# Side-chain swaps in a minibinder against a Chitinophaga DUF6881 protein

The starting design is a 63-residue, three-helix minibinder, modelled against a DUF6881 domain-containing protein from Chitinophaga. Its second helix lies across strands and loops of the target, with further contacts from the other two helices.

Target sequence: MQYVKIYWLNPEDDRAEIQFSELDDGRFERRKIEIYPDGSFGIADSTFNFGGTALSVEPLPQPDGLDDKSRPVAEILSQKEFEDVWYKYYNFLSS

Starting design: NEQELAEQPAFRRFARAFSRFMQETRERMREEGASEAEIRAVLDELLRIYNPIRRLFREALAQ

A model of the two together, with the target as the first chain:
């Protein structure tokens, strides 16, 4: 597993400004959180989703392959860094 | 499929607004001094409203 944080620096109104993704060896998404400019969020895994977020059926491109006017900046996270964010939002939706 | 629903503009607007409303509700309740248990109960009620509406969007997409 690899864990990434993506900053979408010029998001349109319906696009996330920050994305957190857990990726398998093929770069397919296993867990995902999206944070939007208005403070709303979306979250998804293989069994559920919320907020209009869903796992992509395609692998996440390498950061230099993300040719988008949003000018993404990507960081590698540790598993702990990703899971702190994941459970912050997951626990919001469940007790 | 779930990605197709997430790309539907009407659903996206609904889902984004609902996510924002839930977060604003939690923050307002904290400012008013509600307990975390009281907040949890309200958020659970909001999810009980969200989920059937989401299902209706999925069913409409499958038509």
């Amino acid at each position: 597993m690899q864990y990434v944080k993506i900053y979408w620096l010029n998001p349109e109104d319906d696009r996330a400004e920050i994305q957190f993704s857990e990726l398998d060896d093929g770069r397919f998404e296993r867990r995902k959180i999206e944070i939007y400019p208005d403070g709303s969020f979306g979250i998804a895994d293989s069994t559920f989703n919320f907020g209009g977020t869903a796992l992509s059926v395609e692998p996440l491109p390498q950061p230099d392959g993300l040719d988008d006017k949003s000018r993404p900046v990507a960081e590698i996270l540790s598993q702990k860094e990703f899971e702190d964010v994941w459970y912050k939002y997951y626990n919001f939706l469940s007790s | 499929n779930e990605q197709e629903l997430a790309e539907q503009p009407a659903f996206r607007r609904f889902a984004r607004a609902f996510s924002r409303f839930m977060q604003e509700t939690r923050e307002r309740m904290r400012e008013e001094g509600a307990s975390e248990a009281e907040i949890r109960a309200v958020l659970d009620e909001l999810l009980r409203i969200y989920n059937p509406i989401r299902r209706l969007f999925r069913e409409a997409l499958a038509q």

The binder's Met22, Leu43 and Leu47 meet a hydrophobic patch formed by the target's Phe50, Phe92 and Leu93. Arginines on helix 2 face a more polar area that includes the target's Asp14, Tyr36, Asp38 and Ser40.

All structures and binding effects described here are computed predictions, not measurements. Each variant is made from the best design so far, called the template, and compared with it.

## Q23L

What happens when leucine replaces Gln23 in the binder's helix 2?

Prediction: The swap is favored by the calculation. Glutamine hydrogen-bonds to the backbone of the target's Gly39 and rests against its Phe41 and Phe92. Leucine keeps only the aromatic contacts, and the binder's Arg16 also loses a hydrogen bond to target Ser40. A nonpolar side chain probably suits these rings well enough to outweigh the losses. This variant becomes the template.

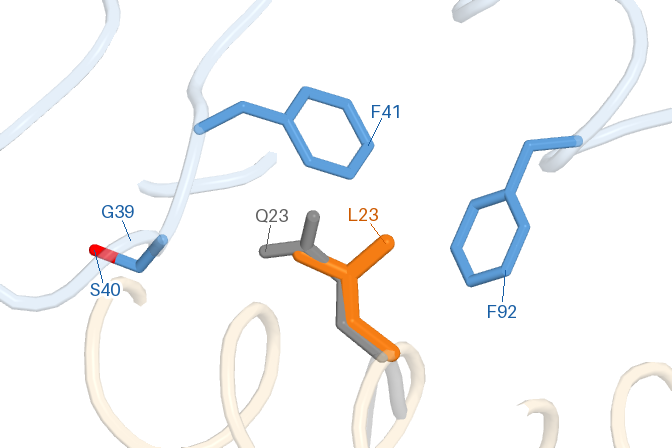
Q23L, with the old side chain gray, the new one orange, and target Gly39, Ser40, Phe41 and Phe92 blue. Throughout, dashed lines are the polar contacts of just the one model drawn; some don't hold up in repeat predictions, and the text doesn't count them.

## A15S

How does the design fare with serine at Ala15 in helix 2?

Prediction: The computed effect is negative, and alanine stays. Serine keeps the contact with target Gly51 and adds a hydrogen bond to the backbone of target Gly52. That bond may not repay the cost of fitting a hydroxyl into a close space and stripping away its water.

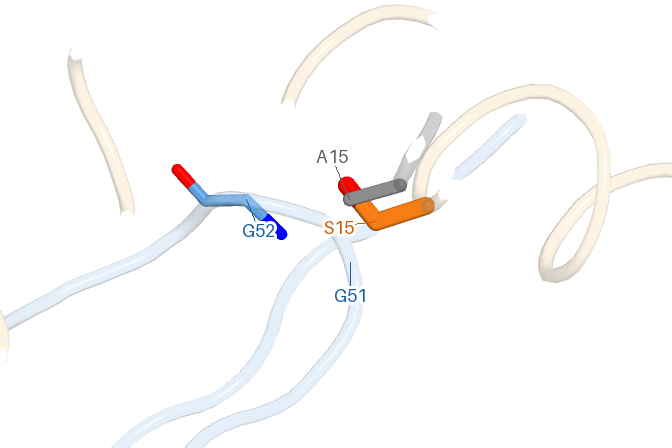
A15S beside target Gly51 and Gly52.

## A37G

What does glycine do in place of the binder's Ala37, in helix 3?

Prediction: The swap is expected to be tolerated, with no clear gain, so it is not kept. Neither residue makes steady contact with the target. Glycine often destabilizes helices, but no such penalty is evident here.

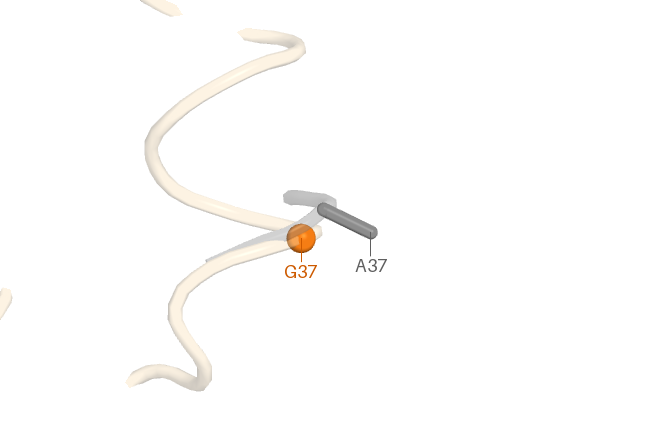
A37G, with no target residue near enough to draw.

## P9L

What follows when Pro9 in the binder's helix 2 becomes leucine?

Prediction: The calculation disfavors the swap. Neither residue touches the target steadily, yet the binder's Glu2 and Arg54 lose hydrogen bonds to target Asn49, and its Gln3 loses one to the backbone of target Val57. Proline may help set the angle between the helices, and it is retained.

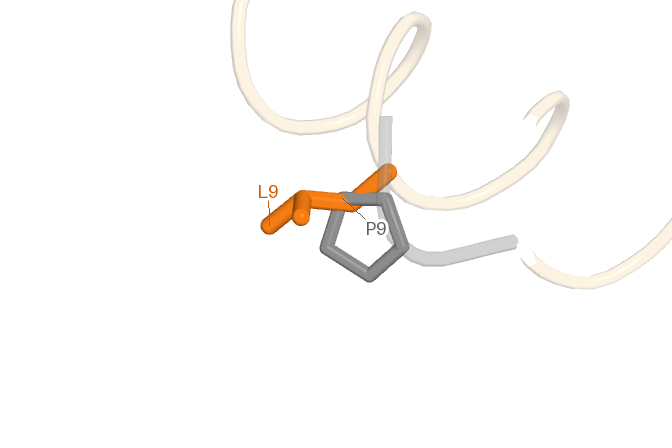
P9L, with no target residue within drawing range.

## I39T

Does it matter if the binder's Ile39, in helix 3, becomes threonine?

Prediction: The computed effect is about neutral. The position has no lasting target contact before or after, which may explain why a smaller, more polar residue is accepted. The template is unchanged.

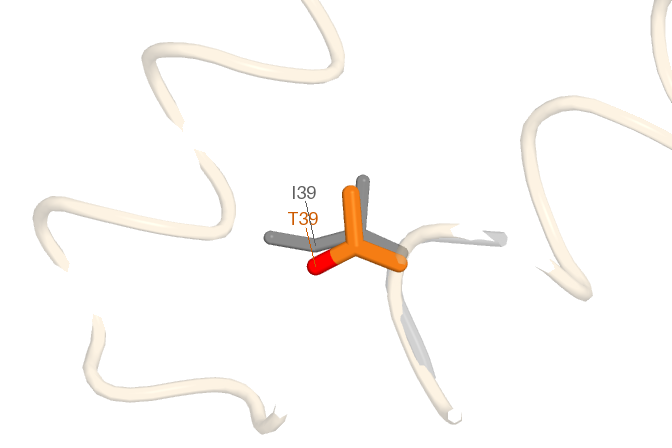
I39T, too far from the target for any of its residues to appear.

## R26L

How does leucine compare with Arg26 in the binder's helix 2?

Prediction: The swap is predicted to be damaging, so arginine remains. Both side chains lie against target Phe92, and nearby binder residues even add contacts, such as Met22 with target Phe41. The contacts do not explain this result.

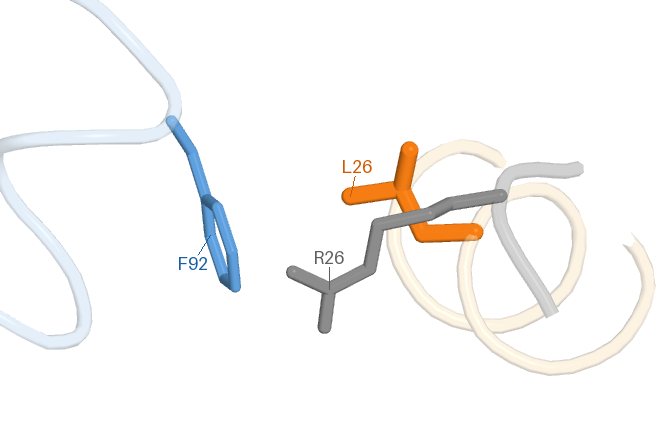
R26L next to target Phe92.

## S19V

What is the effect of valine at Ser19, midway along the binder's helix 2?

Prediction: The modelled effect is strongly positive. Serine hydrogen-bonds to the backbone of the target's Phe41 and touches its Phe50. Valine gives up the bond and nestles against target Ser40, Phe41 and Phe50, where its branched, nonpolar side chain probably fills the space better.

Elsewhere, the binder's Glu7 gains a salt bridge to target Arg15, and its Phe11 and Arg12 meet target Gly52 and Asp14 respectively. Binder Arg16 loses salt bridges to target Asp14 and Asp38. The template now carries Q23L+S19V.

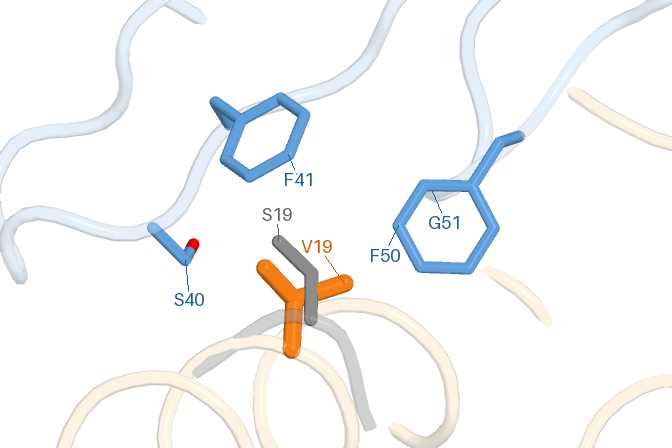
S19V among target Ser40, Phe41, Phe50 and Gly51.

## R16I

What happens with isoleucine at Arg16 in the binder's helix 2?

Prediction: The swap is heavily disfavored by the calculation and is dropped. In the template, arginine leans on target Tyr36 and hydrogen-bonds to the target's Tyr36 and Ser40 and to the backbone of its Phe41 and Gly51. An isoleucine side chain cannot form such bonds, which may be why the variant cannot be placed reliably on the target.

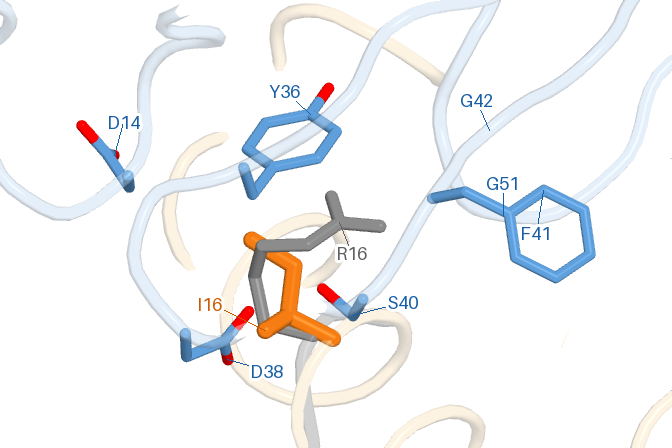
R16I laid onto the template's pose, with target residues including Tyr36, Ser40, Phe41 and Gly51.

## R16A

And if the same arginine becomes alanine?

Prediction: This swap is predicted to be severely damaging, and Arg16 is kept. Again, no dependable binding arrangement emerges. Since both a small and a bulky nonpolar residue fare badly, the likely cause is the loss of arginine's reach and hydrogen bonds.

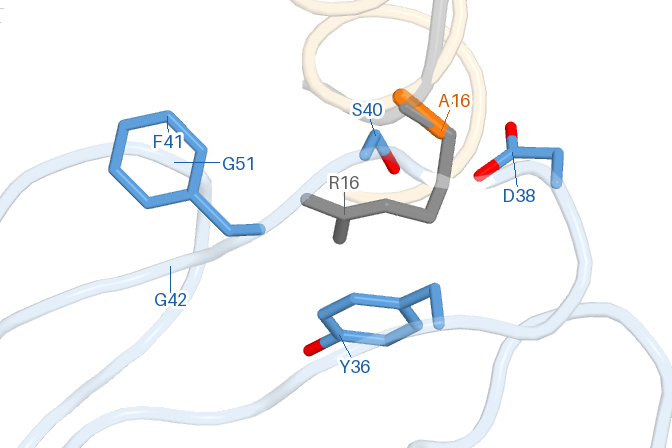
R16A overlaid on the template's pose, near target Tyr36, Asp38, Ser40, Phe41 and Gly51.

## V19A

How does alanine compare with the template's Val19?

Prediction: The computed effect is strongly negative, so valine stays. Alanine still touches target Phe41 and Phe50 but no longer reaches target Ser40. The binder's Glu7 and Arg12 also lose contacts with the target loop holding Asp14 and Arg15. Together with the serine comparison, this suggests that the site needs nonpolar bulk, beyond the mere removal of a hydroxyl.

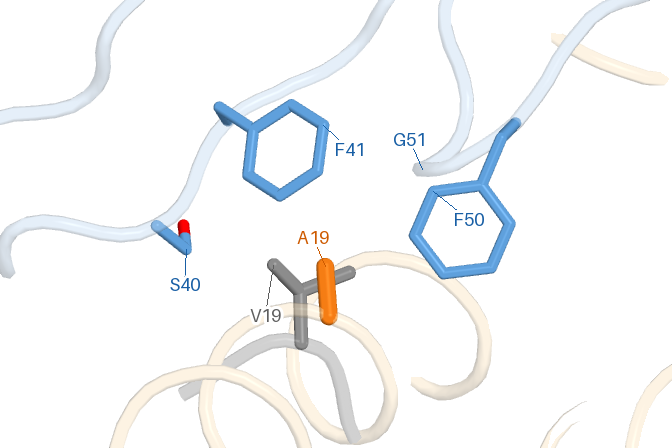
V19A with target Ser40, Phe41, Phe50 and Gly51.

## E7R

What does reversing the charge of Glu7, in the binder's helix 1, do?

Prediction: The swap is predicted to be tolerated, leaving the template as it is. The salt bridge to target Arg15 disappears, and the new arginine finds no steady partner. Binder Gln3 shifts its hydrogen bond along the target backbone from Val57 to Leu55. The salt bridge seems dispensable, or its loss is offset.

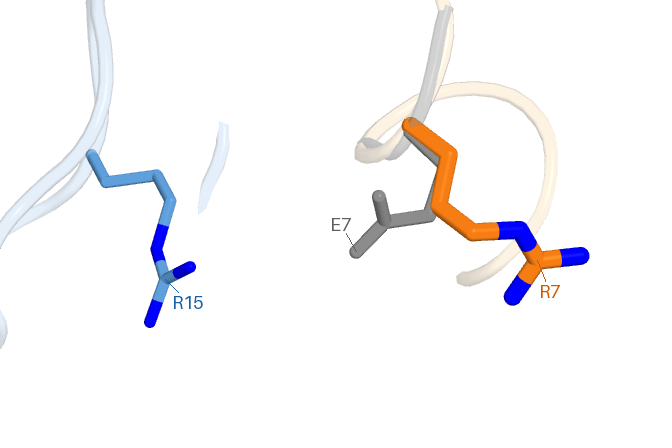
E7R near target Arg15.

## T25V

What comes of replacing the binder's Thr25, in helix 2, with valine?

Prediction: The calculation shows no clear preference, and threonine is retained. The two residues are similar in shape, and neither engages the target steadily. Binder Arg20 gains a hydrogen bond to the backbone of target Asp38, while Arg12 and Leu23 on the same helix lose some packing.

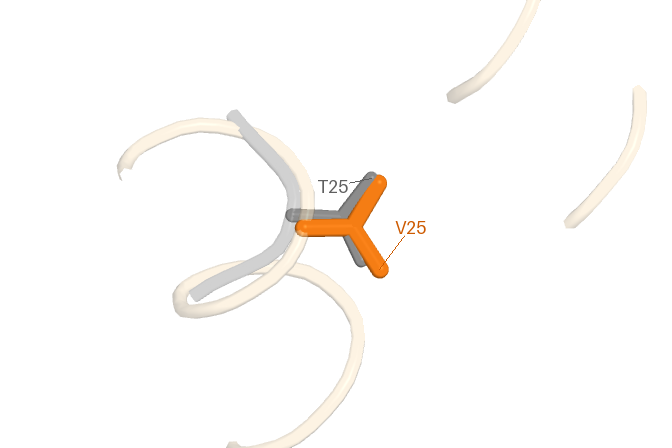
T25V, with no target residue close enough to show.

## R12E

How does the design respond to glutamate at Arg12 in helix 2?

Prediction: The modelled effect is sharply negative, and the swap is discarded. Arginine lies along the target's Asp14 and Arg15, forming a salt bridge with the former despite the like charge of the latter. The variant has no trustworthy placement on the target. Plausibly, attraction to Asp14 has turned into repulsion.

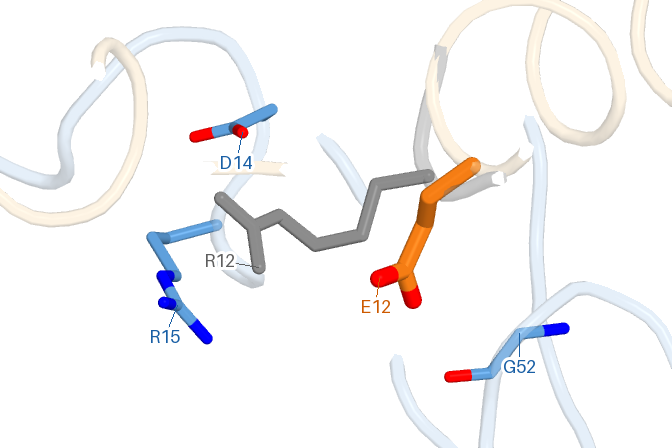
R12E superimposed on the template's pose, with target Asp14, Arg15 and Gly52.

## A15L

What happens when the binder's Ala15 becomes leucine?

Prediction: The calculation strongly disfavors the swap, so it is not adopted. Leucine still touches target Gly51, but the binder's Gln3, Glu7 and Phe11 lose contacts with target Val57, Arg15 and Gly52 respectively. A larger side chain probably pushes the helix away from the glycine loop, consistent with the serine result.

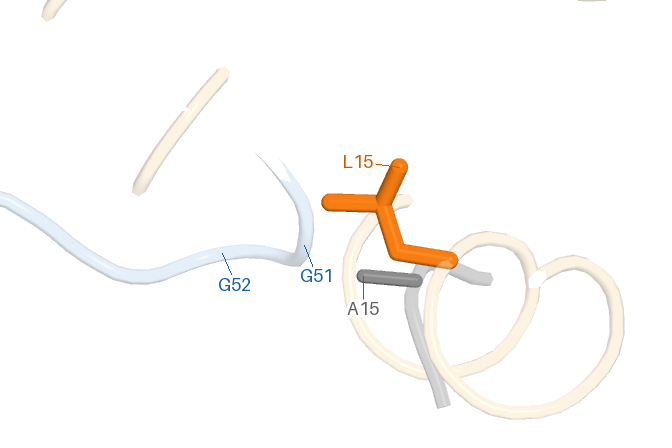
A15L alongside target Gly51 and Gly52.

## L23F

How does phenylalanine fare in place of the template's Leu23?

Prediction: The expected effect is negative, and leucine remains. Phenylalanine keeps the contacts with target Ser40, Phe41 and Phe92 and adds target Gly39, so contacts alone do not account for the decline. The rigid ring may fit less comfortably than leucine.

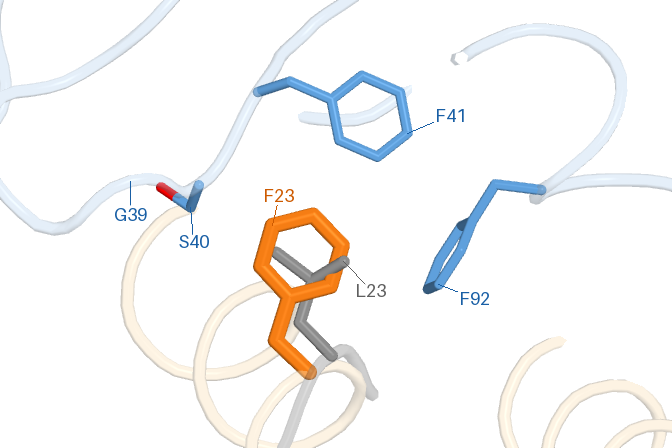
L23F amid target Gly39, Ser40, Phe41 and Phe92.

## Y50I

What is the result of isoleucine at Tyr50 in the binder's helix 3?

Prediction: The swap is predicted to be damaging and is not carried forward. Tyrosine rests against target Phe50 and hydrogen-bonds to the backbone of target Gly51. Isoleucine keeps neither interaction, presumably because it is shorter and lacks a hydroxyl.

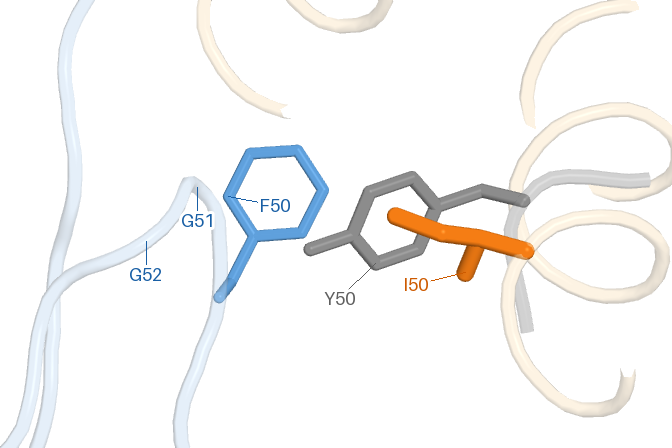
Y50I facing target Phe50, Gly51 and Gly52.

## The final design: Q23L+S19V

The best design overall carries Q23L+S19V. The calculation favors it over the start by a wide margin and models its interface with confidence.

Final sequence: NEQELAEQPAFRRFARAFVRFMLETRERMREEGASEAEIRAVLDELLRIYNPIRRLFREALAQ

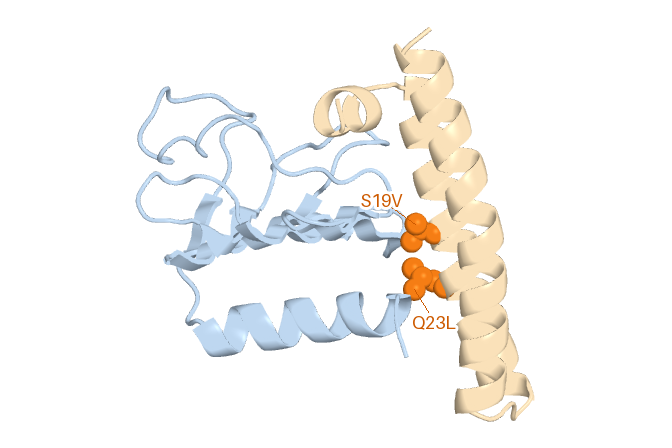
The final complex, with the target pale blue, the binder pale orange, and the side chains changed by Q23L+S19V as orange spheres.

## What this target wants from a binder

The predictions favor medium-sized aliphatic side chains on helix 2 facing the target's Phe41, Phe50 and Phe92: valine at binder position 19 and leucine at 23. Beside these, they favor binder Arg16 for its hydrogen-bond network, Arg12 opposite target Asp14, and a small alanine at 15 against target Gly51. On helix 3, Tyr50 offers both aromatic packing and a hydrogen bond. The binder's Pro9 and Arg26 are each preferred to leucine, for less certain reasons.

Binder positions 7, 25, 37 and 39 tolerate the one swap tried at each. The predictions argue against enlarging position 15, shrinking 19, placing phenylalanine at 23, trading Tyr50 for isoleucine, or giving up the arginines at 12 and 16.